Editing a minibinder against a bacterial nuclease

The target was a bacterial nuclease, with this sequence: MIDSKYTLSLLEKATEGLLYLSETDAPLVPFFWPDANAASLSPLSAARVLGFAGDKPDAPVKTTTLATFFRAATKEESWQSAQERAETSRFKDLVTTIKSTLKQPQVFRVGKVEMDVYIVGIVEGGYAGIKTRIVET

The starting binder had this sequence: GKMSEAEIVSEIIEEVMESFEDVYYRARSYREALRILRKKLRKLMKRYGMPSEDFYRLWGRVREAYREFIRRARQ

Predicted complex (target, then binder):
């Protein structure tokens, strides 16, 4: 549908060349998960995220908020270089795009230490979002 | 005077970089070297009172600097 394709195009532009920093760097990759019950979609459960993502049904899942997940990436610091400041600005724009295009965005962290992260919300025709990968010890 | 945040960050990074040569020759692998440097960075950040949420940005700088050190050491 037009809204999901438009949403994906906006997310692609907002994430192009951007790396989410953890112990490793990882790109942020837009995705779309179609669902036939589009008109009555509700926010995903952890079990449904695992199903859509093709993860093991018993993989550990922790949720967090969009604000918490992007807090460090959107924080302006006086010691940042010009490049780092530009990256912070890009993350602020990304968060704005997520909020404006995804209904009820959720953040799921799948795994331990090495985690796939799904930022996902409701769009026409299913769910859309951004996948990245983090390593935290 | 009192050090600015930028001066504190610079000092932390410089102290980590001072260990690069020892870490390079002592560590058995690139992954082990990074583990050692990560611990050193966390310790220095705690000593200088830097918020833990700044870790990954400073860690990115350390990783880039160490990769550059290795590149030059292998020339």
């Amino acid at each position: 549908m037009i809204d999901s394709k438009y949403t994906l195009s906006l997310l692609e532009k907002a994430t192009e060349g951007l790396l989410y920093l953890s112990e490793t760097d990882a790109p942020l990759v837009p995705f779309f998960w179609p669902d036939a019950n589009a008109a009555s979609l509700s926010p995903l459960s952890a079990a449904r995220v695992l199903g859509f993502a093709g993860d093991k049904p018993d993989a550990p899942v922790k949720t967090t908020t969009l604000a918490t997940f992007f807090r460090a990436a959107t924080k302006e610091e006086s010691w940042q270089s010009a490049q780092e400041r530009a990256e912070t600005s890009r993350f602020k724009d990304l968060v704005t795009t997520i909020k404006s295009t995804l209904k009820q965005p959720q953040v799921f962290r799948v795994g331990k230490v090495e985690m796939d992260v799904y930022i996902v919300g409701i769009v026409e025709g299913g769910y859309a979002g951004i996948k990245t990968r983090i390593v935290e010890t | 005077g009192k050090m600015s945040e930028a001066e504190i960050v610079s000092e932390i990074i410089e102290e980590v970089m001072e260990s690069f040569e020892d870490v390079y020759y002592r560590a058995r692998s690139y992954r082990e070297a990074l583990r050692i440097l990560r611990k050193k960075l966390r310790k220095l950040m705690k000593r200088y009172g830097m918020p833990s949420e700044d870790f990954y940005r400073l860690w990115g700088r350390v990783r880039e600097a160490y990769r550059e050190f290795i590149r030059r050491a292998r020339q």

All structures here, and the effect of every edit, were predicted by computer rather than measured.

The first trial combined Leu58→Ile, Arg61→Trp and Arg63→Leu in the binder's third helix, and computed binding went down sharply. Leu58 and Arg61 had rested against the target's Trp79, while Arg61 and Arg63 had formed salt bridges with its Glu84 and Asp25, respectively. The variant had no reliable bound structure. Losing both bridges was a plausible cause, though the edits could not be judged separately.

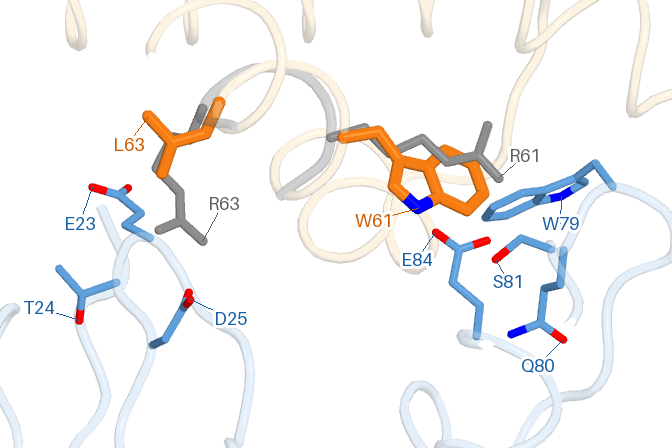
Arg61→Trp and Arg63→Leu, overlaid on the earlier pose near target Asp25, Trp79 and Glu84, with old side chains gray, new ones orange and target residues blue. Here and below, any dashes link polar atoms that lie close in one sampled model; some don't hold up in repeat predictions, and the text doesn't count them.

Glu53→Asp, Tyr56→Trp and Arg57→Trp together made a far poorer predicted binder. Glu53 had paired with the target's Lys75, Tyr56 had lain along target residues Leu21 to Glu23, and Arg57 had donated hydrogen bonds to the target's backbone. Two bulky tryptophans may have crowded the interface, but no dependable pose emerged to check this against.

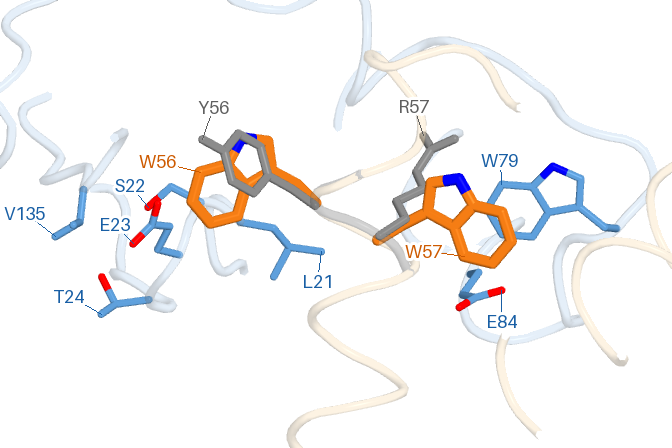
Tyr56→Trp and Arg57→Trp, overlaid on the earlier pose near target Leu21, Glu23 and Trp79.

The next trial joined Glu53→Asp with Arg57→Asn and Arg61→Ile, a set predicted to be severely damaging. Both arginines had lain against the target's Trp79 while reaching polar partners, a double task that shorter side chains probably could not manage. The binder's placement became uncertain, and the starting design remained the incumbent, the best so far.

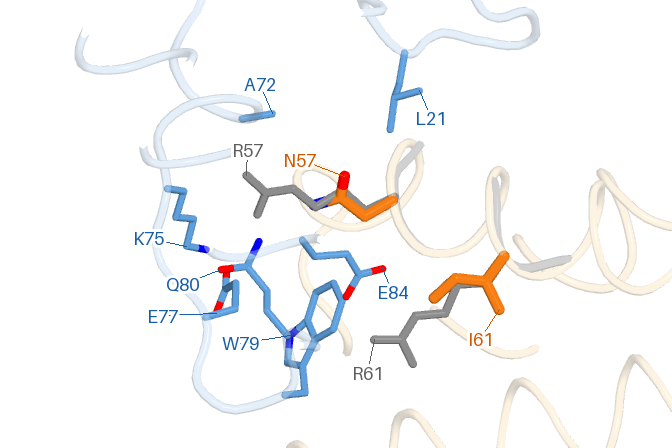
Arg57→Asn and Arg61→Ile, overlaid on the earlier pose near target Ala72, Trp79 and Glu84.

With Gly60→Arg, computed binding went up greatly. The glycine, in the third helix, had made no lasting contact, whereas the arginine leaned on the target's Leu21 and formed a salt bridge with its Glu87. The binder's Met50 also settled against target Trp79, although Arg63 slipped off target Thr24. Arginine seemed to suit a spot with a hydrophobic surface beside an acid, and replacing glycine may also have steadied the helix. This variant became the incumbent.

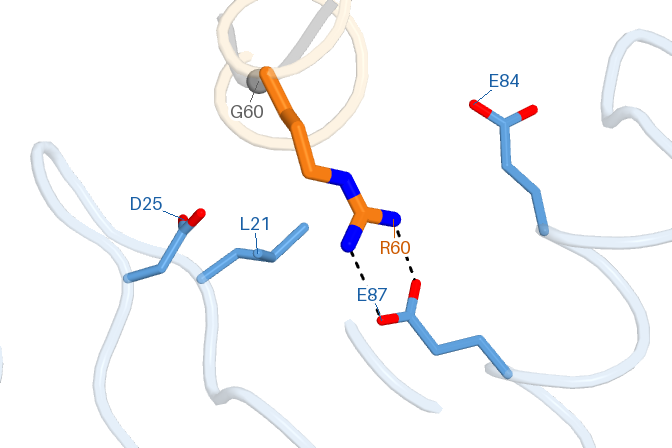
Gly60→Arg, with target Leu21, Asp25, Glu84 and Glu87.

Ala6→Lys, in the first helix, was predicted to be tolerated, leaving binding about unchanged. The lysine touched the target's Trp79 just as the alanine had. There appeared to be room for a longer side chain, but it found no new partner, and the incumbent kept Ala6.

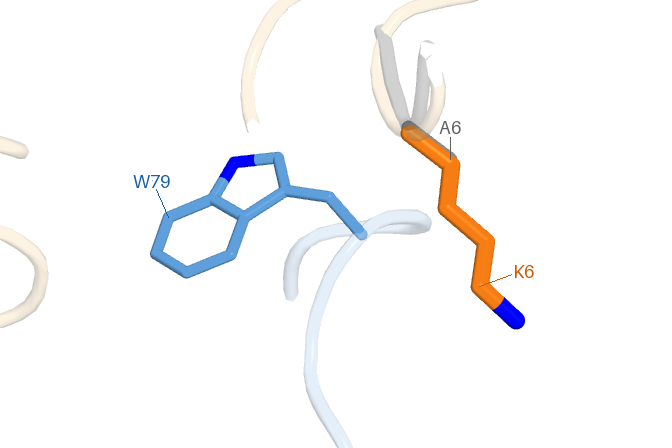
Ala6→Lys, beside target Trp79.

Arg63→His underperformed badly in silico. The arginine had formed a salt bridge with the target's Asp25, and with histidine the complex could not be modelled with confidence. Histidine is shorter and mostly uncharged at neutral pH, so it probably could not maintain that pairing.

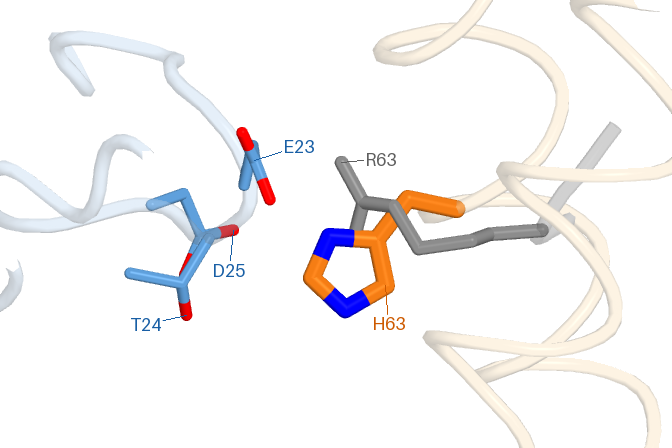
Arg63→His, with target Glu23, Thr24 and Asp25.

Arg61→Val was expected to reduce affinity steeply. In the incumbent, Arg61 lay against the target's Trp79, hydrogen-bonded to that residue's backbone and paired with target Glu84. The variant had no trustworthy pose. Valine's short, branched side chain can make neither polar interaction and is also a weak helix former.

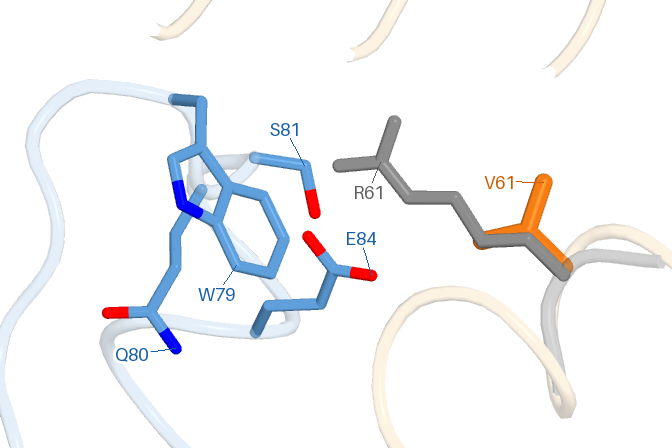
Arg61→Val, overlaid on the earlier pose near target Trp79 and Glu84.

At the same position, Arg61→Gln gave a much poorer predicted binder, again with no settled placement. Glutamine sits well in helices and can donate hydrogen bonds, so polarity alone seemed insufficient. The target's Trp79 and Glu84 apparently called for arginine's reach, its charge or both.

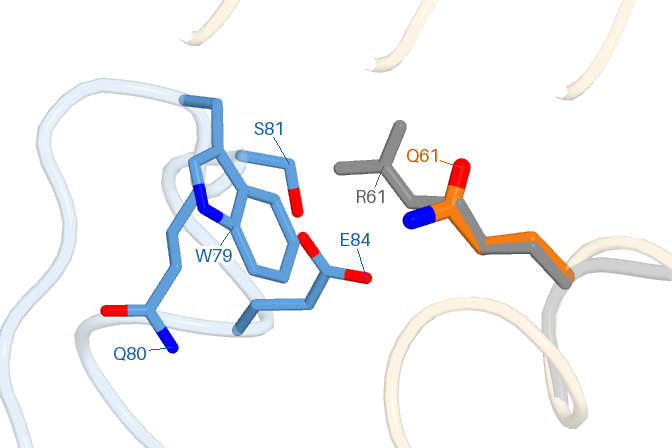
Arg61→Gln, overlaid on the earlier pose near target Trp79, Gln80 and Glu84.

Arg38→Asn, in the second helix, was predicted to be advantageous. The arginine had pressed against the target's Glu23 and formed a salt bridge with it. The asparagine made a hydrogen bond to that glutamate instead, and the binder's Met50 lost its hold on target Trp79. These contacts did not explain the gain, though the binder's Arg42 also paired with Glu23 and may have made a second positive charge dispensable. Asn38 joined Arg60 in the incumbent.

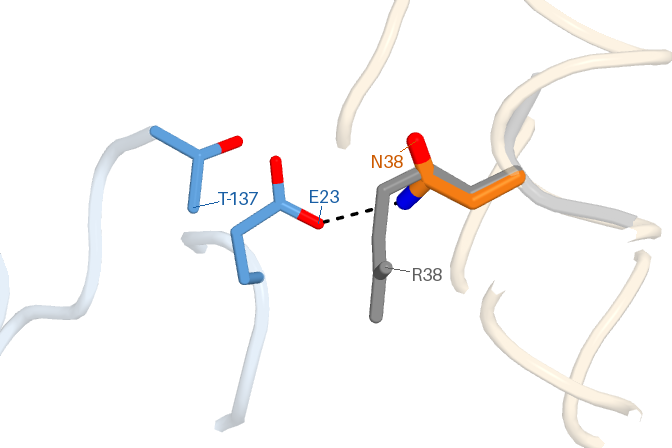
Arg38→Asn, with target Glu23 and Thr137.

Computed binding fell heavily with Tyr56→Ser. The tyrosine ring had covered the target's Leu21, Ser22 and Glu23, where a strand runs into a loop, and the variant had no convincing bound structure. Serine kept a hydroxyl but lacked the ring, which suggested that the broad packing surface was what mattered.

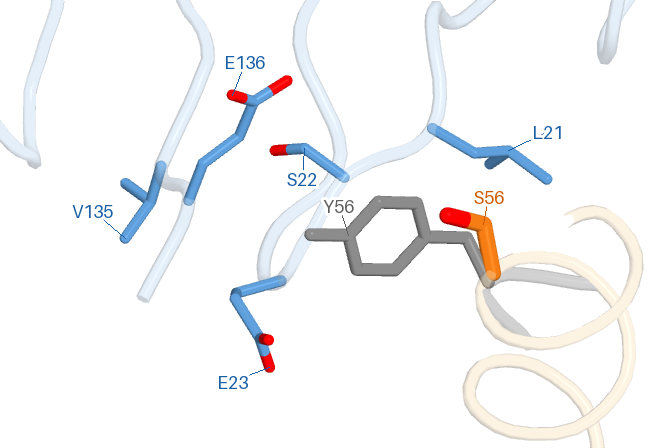
Tyr56→Ser, overlaid on the earlier pose near target Leu21, Ser22 and Glu23.

Trp59→Arg was predicted to be highly damaging. The tryptophan had rested on the target's Glu23 and hydrogen-bonded to its backbone. A positive charge might seem a natural match for that glutamate, yet no reliable pose was found. In this setting, a flexible arginine apparently could not stand in for the rigid ring.

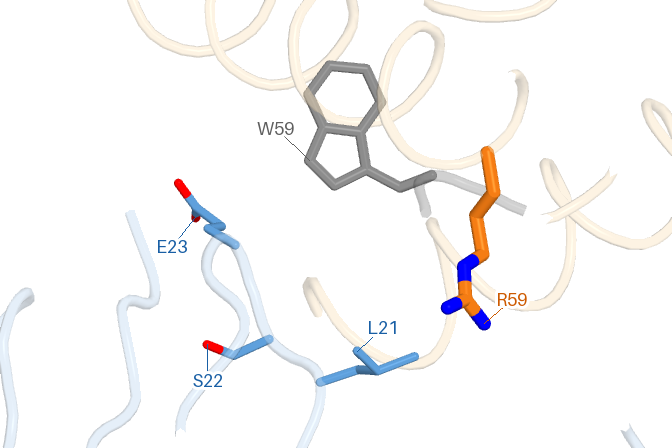
Trp59→Arg, with target Leu21, Ser22 and Glu23.

Arg57→Phe fell far short of the incumbent in silico. The arginine had hydrogen-bonded to the target's Thr88 and to the backbone of its Ala72, Ala73 and Lys75. Phenylalanine fitted against target Ala73, Trp79, Glu84 and Glu87 but could make none of those bonds. Elsewhere, the binder's Ala6 left Trp79, and its Asn38 and Arg42 lost their polar links to target Glu23. With the rest of the binder unchanged, the new packing did not seem to repay those losses.

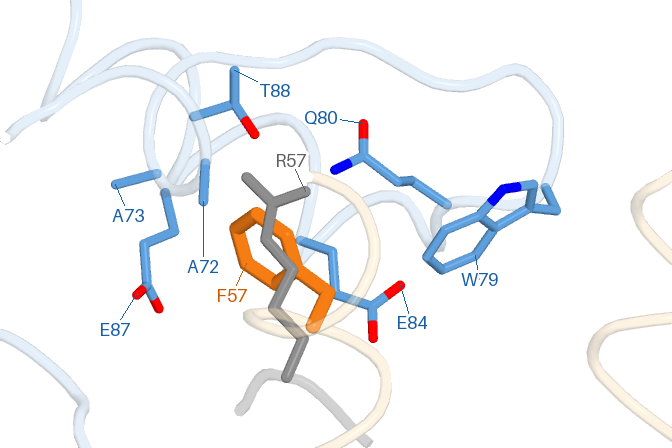
Arg57→Phe, with target Ala72, Ala73, Trp79, Glu84, Glu87 and Thr88.

Arg61→Leu sent computed binding a long way down and left the pose unresolved. Leucine favors helices and could in principle pack against the target's Trp79, but it offers nothing to the backbone there or to target Glu84. Like valine and glutamine, it lacked the long, positive side chain this position seemed to need.

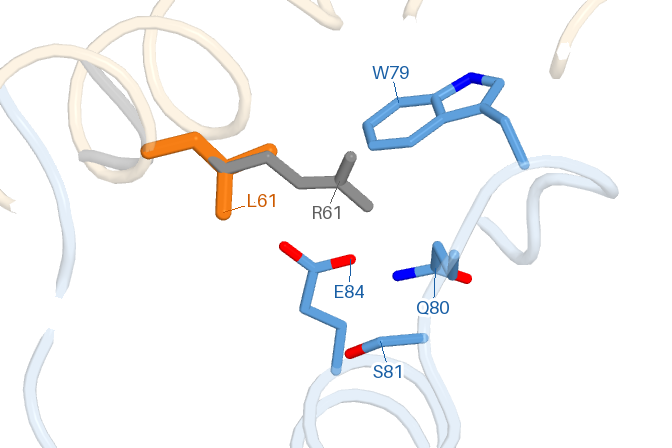
Arg61→Leu, overlaid on the earlier pose near target Trp79, Ser81 and Glu84.

Arg60→Trp was expected to reduce affinity greatly. Tryptophan kept the contact with the target's Leu21 but gave up the salt bridge to its Glu87. Other contacts shifted too: the binder's Arg31 gained a bridge to target Glu114, while its Glu53 lost one to target Lys75. Covering Leu21 was apparently only part of what Arg60 had contributed.

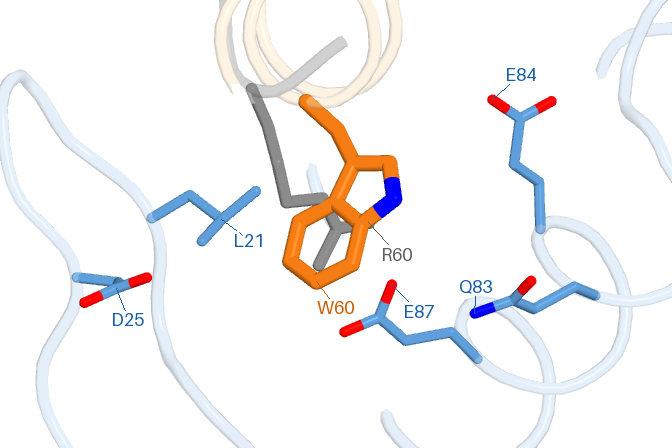
Arg60→Trp, with target Leu21, Glu84 and Glu87.

A trial combining Met17→Tyr, Met50→Phe and Arg57→Phe produced a far poorer predicted binder. Position 17, in the first helix, had no steady contact before or after. Phe50, in a binder loop, packed against the target's Trp79, which methionine had only grazed. Phe57 lay against target Leu21 and Trp79, again without arginine's hydrogen bonds. The added aromatic packing did not rescue Phe57, and the separate effects of the other two edits remained unknown.

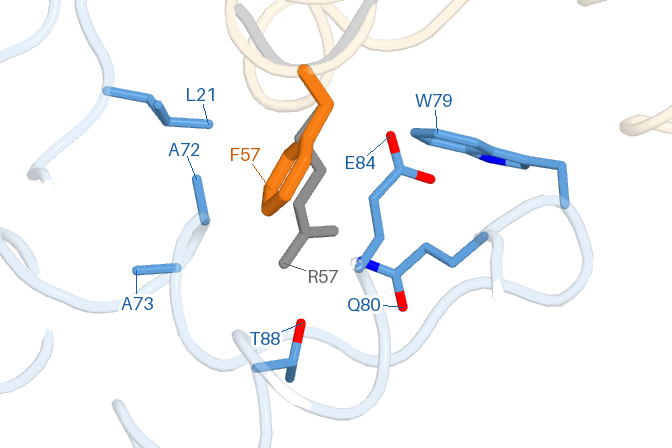
Arg57→Phe, with target Leu21, Ala73, Trp79 and Thr88.

Arg60→Lys underperformed by a wide margin in silico. Although it kept the positive charge, lysine held on to neither Leu21 nor Glu87 of the target. Taken with the tryptophan result, this suggested that the site needed packing and charge pairing at once, which arginine's longer reach and flat guanidinium group could supply.

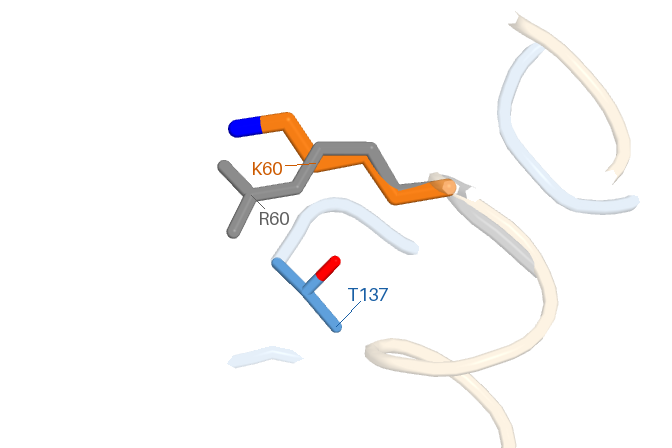
Arg60→Lys, with the earlier binder overlaid on the new pose and target Thr137 drawn.

Glu53→Asp, Arg57→Phe and Trp59→Arg together were expected to enhance affinity. Asp53 exchanged the salt bridge with the target's Lys75 for one with its Arg71. Phe57 nestled among target Leu21, Trp79, Gln80, Glu84 and Glu87. Arg59 lay along target Ser22 and Glu23, hydrogen-bonded to the Ser22 backbone and reached target Glu136 for a new salt bridge. The binder's Met50 regained Trp79 and its Tyr56 met target Tyr20, while Asn38 and Arg42 lost their polar links to Glu23.

Phe57 and Arg59 had each been predicted to be very damaging alone in the same incumbent, and Asp53 was never tried alone, so no single edit could take the credit. Together they may have let the third helix settle into a shifted position that suited all three. The variant became the incumbent.

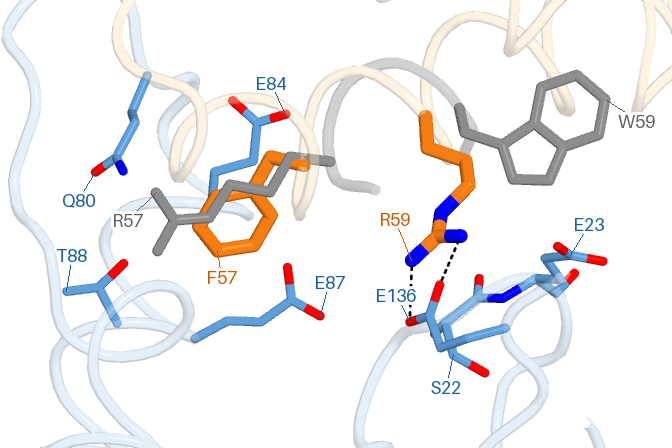
Arg57→Phe and Trp59→Arg, with target Ser22, Glu23, Glu84, Glu87 and Glu136.

With Ala6→Asp, computed binding dropped steeply. Aspartate still touched the target's Trp79, but the binder's Arg59 lost its bridge to target Glu136. Since lysine had been tolerated here in an earlier incumbent, charge was a likelier cause than size: the binder's Glu5 and Asp54 already sat near the target's Glu77, and another acid may have added repulsion. The edit was not kept.

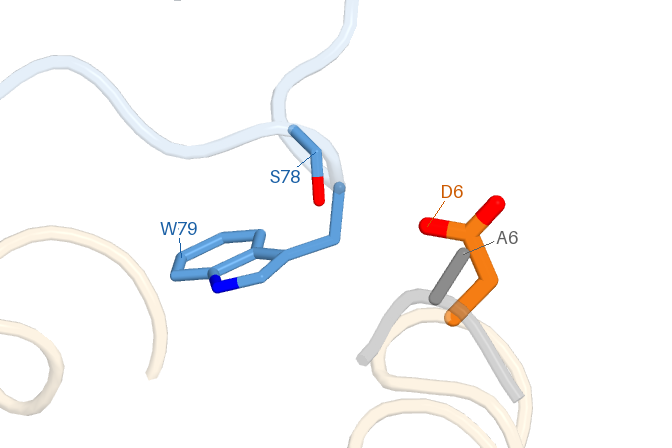
Ala6→Asp, with target Ser78 and Trp79.

The best design overall carried Arg38→Asn, Glu53→Asp, Arg57→Phe, Trp59→Arg and Gly60→Arg. It was a far better predicted binder than the starting design and had a confidently modelled interface.

Its sequence was: GKMSEAEIVSEIIEEVMESFEDVYYRARSYREALRILNKKLRKLMKRYGMPSDDFYFLRRRVREAYREFIRRARQ

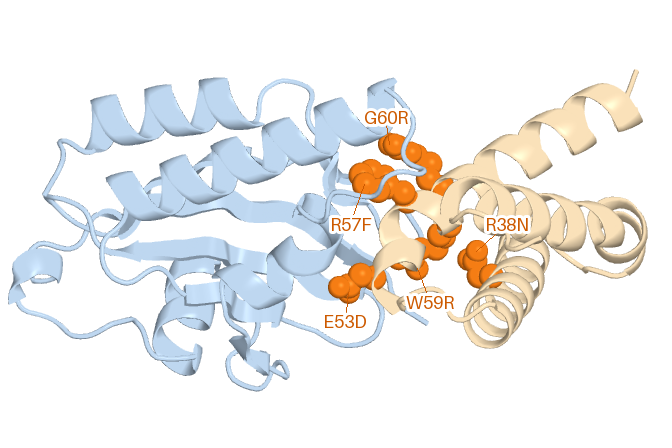
The final complex, with the target pale blue, the binder pale orange and the side chains that differ from the start as orange spheres.

For this target, the predictions favor a binder whose third helix presents arginines to a largely acidic surface. Binder Arg60 spans target Leu21 and Glu87, Arg61 spans Trp79 and Glu84, and Arg63 pairs with Asp25. They also favor the aromatic ring of binder Tyr56 over target Leu21, and packing around target Trp79 from binder Ala6, Val9, Met50 and Leu58. Binder positions 53, 57 and 59 are best treated as a set, with Asp, Phe and Arg preferred together over the original Glu, Arg and Trp. At position 38, asparagine is favored over arginine, for reasons the contacts leave open.

The predictions argue against replacing the arginines at 60, 61 and 63, even with lysine at 60, and against shrinking Tyr56, placing an acid at position 6, or introducing Phe57 or Arg59 alone.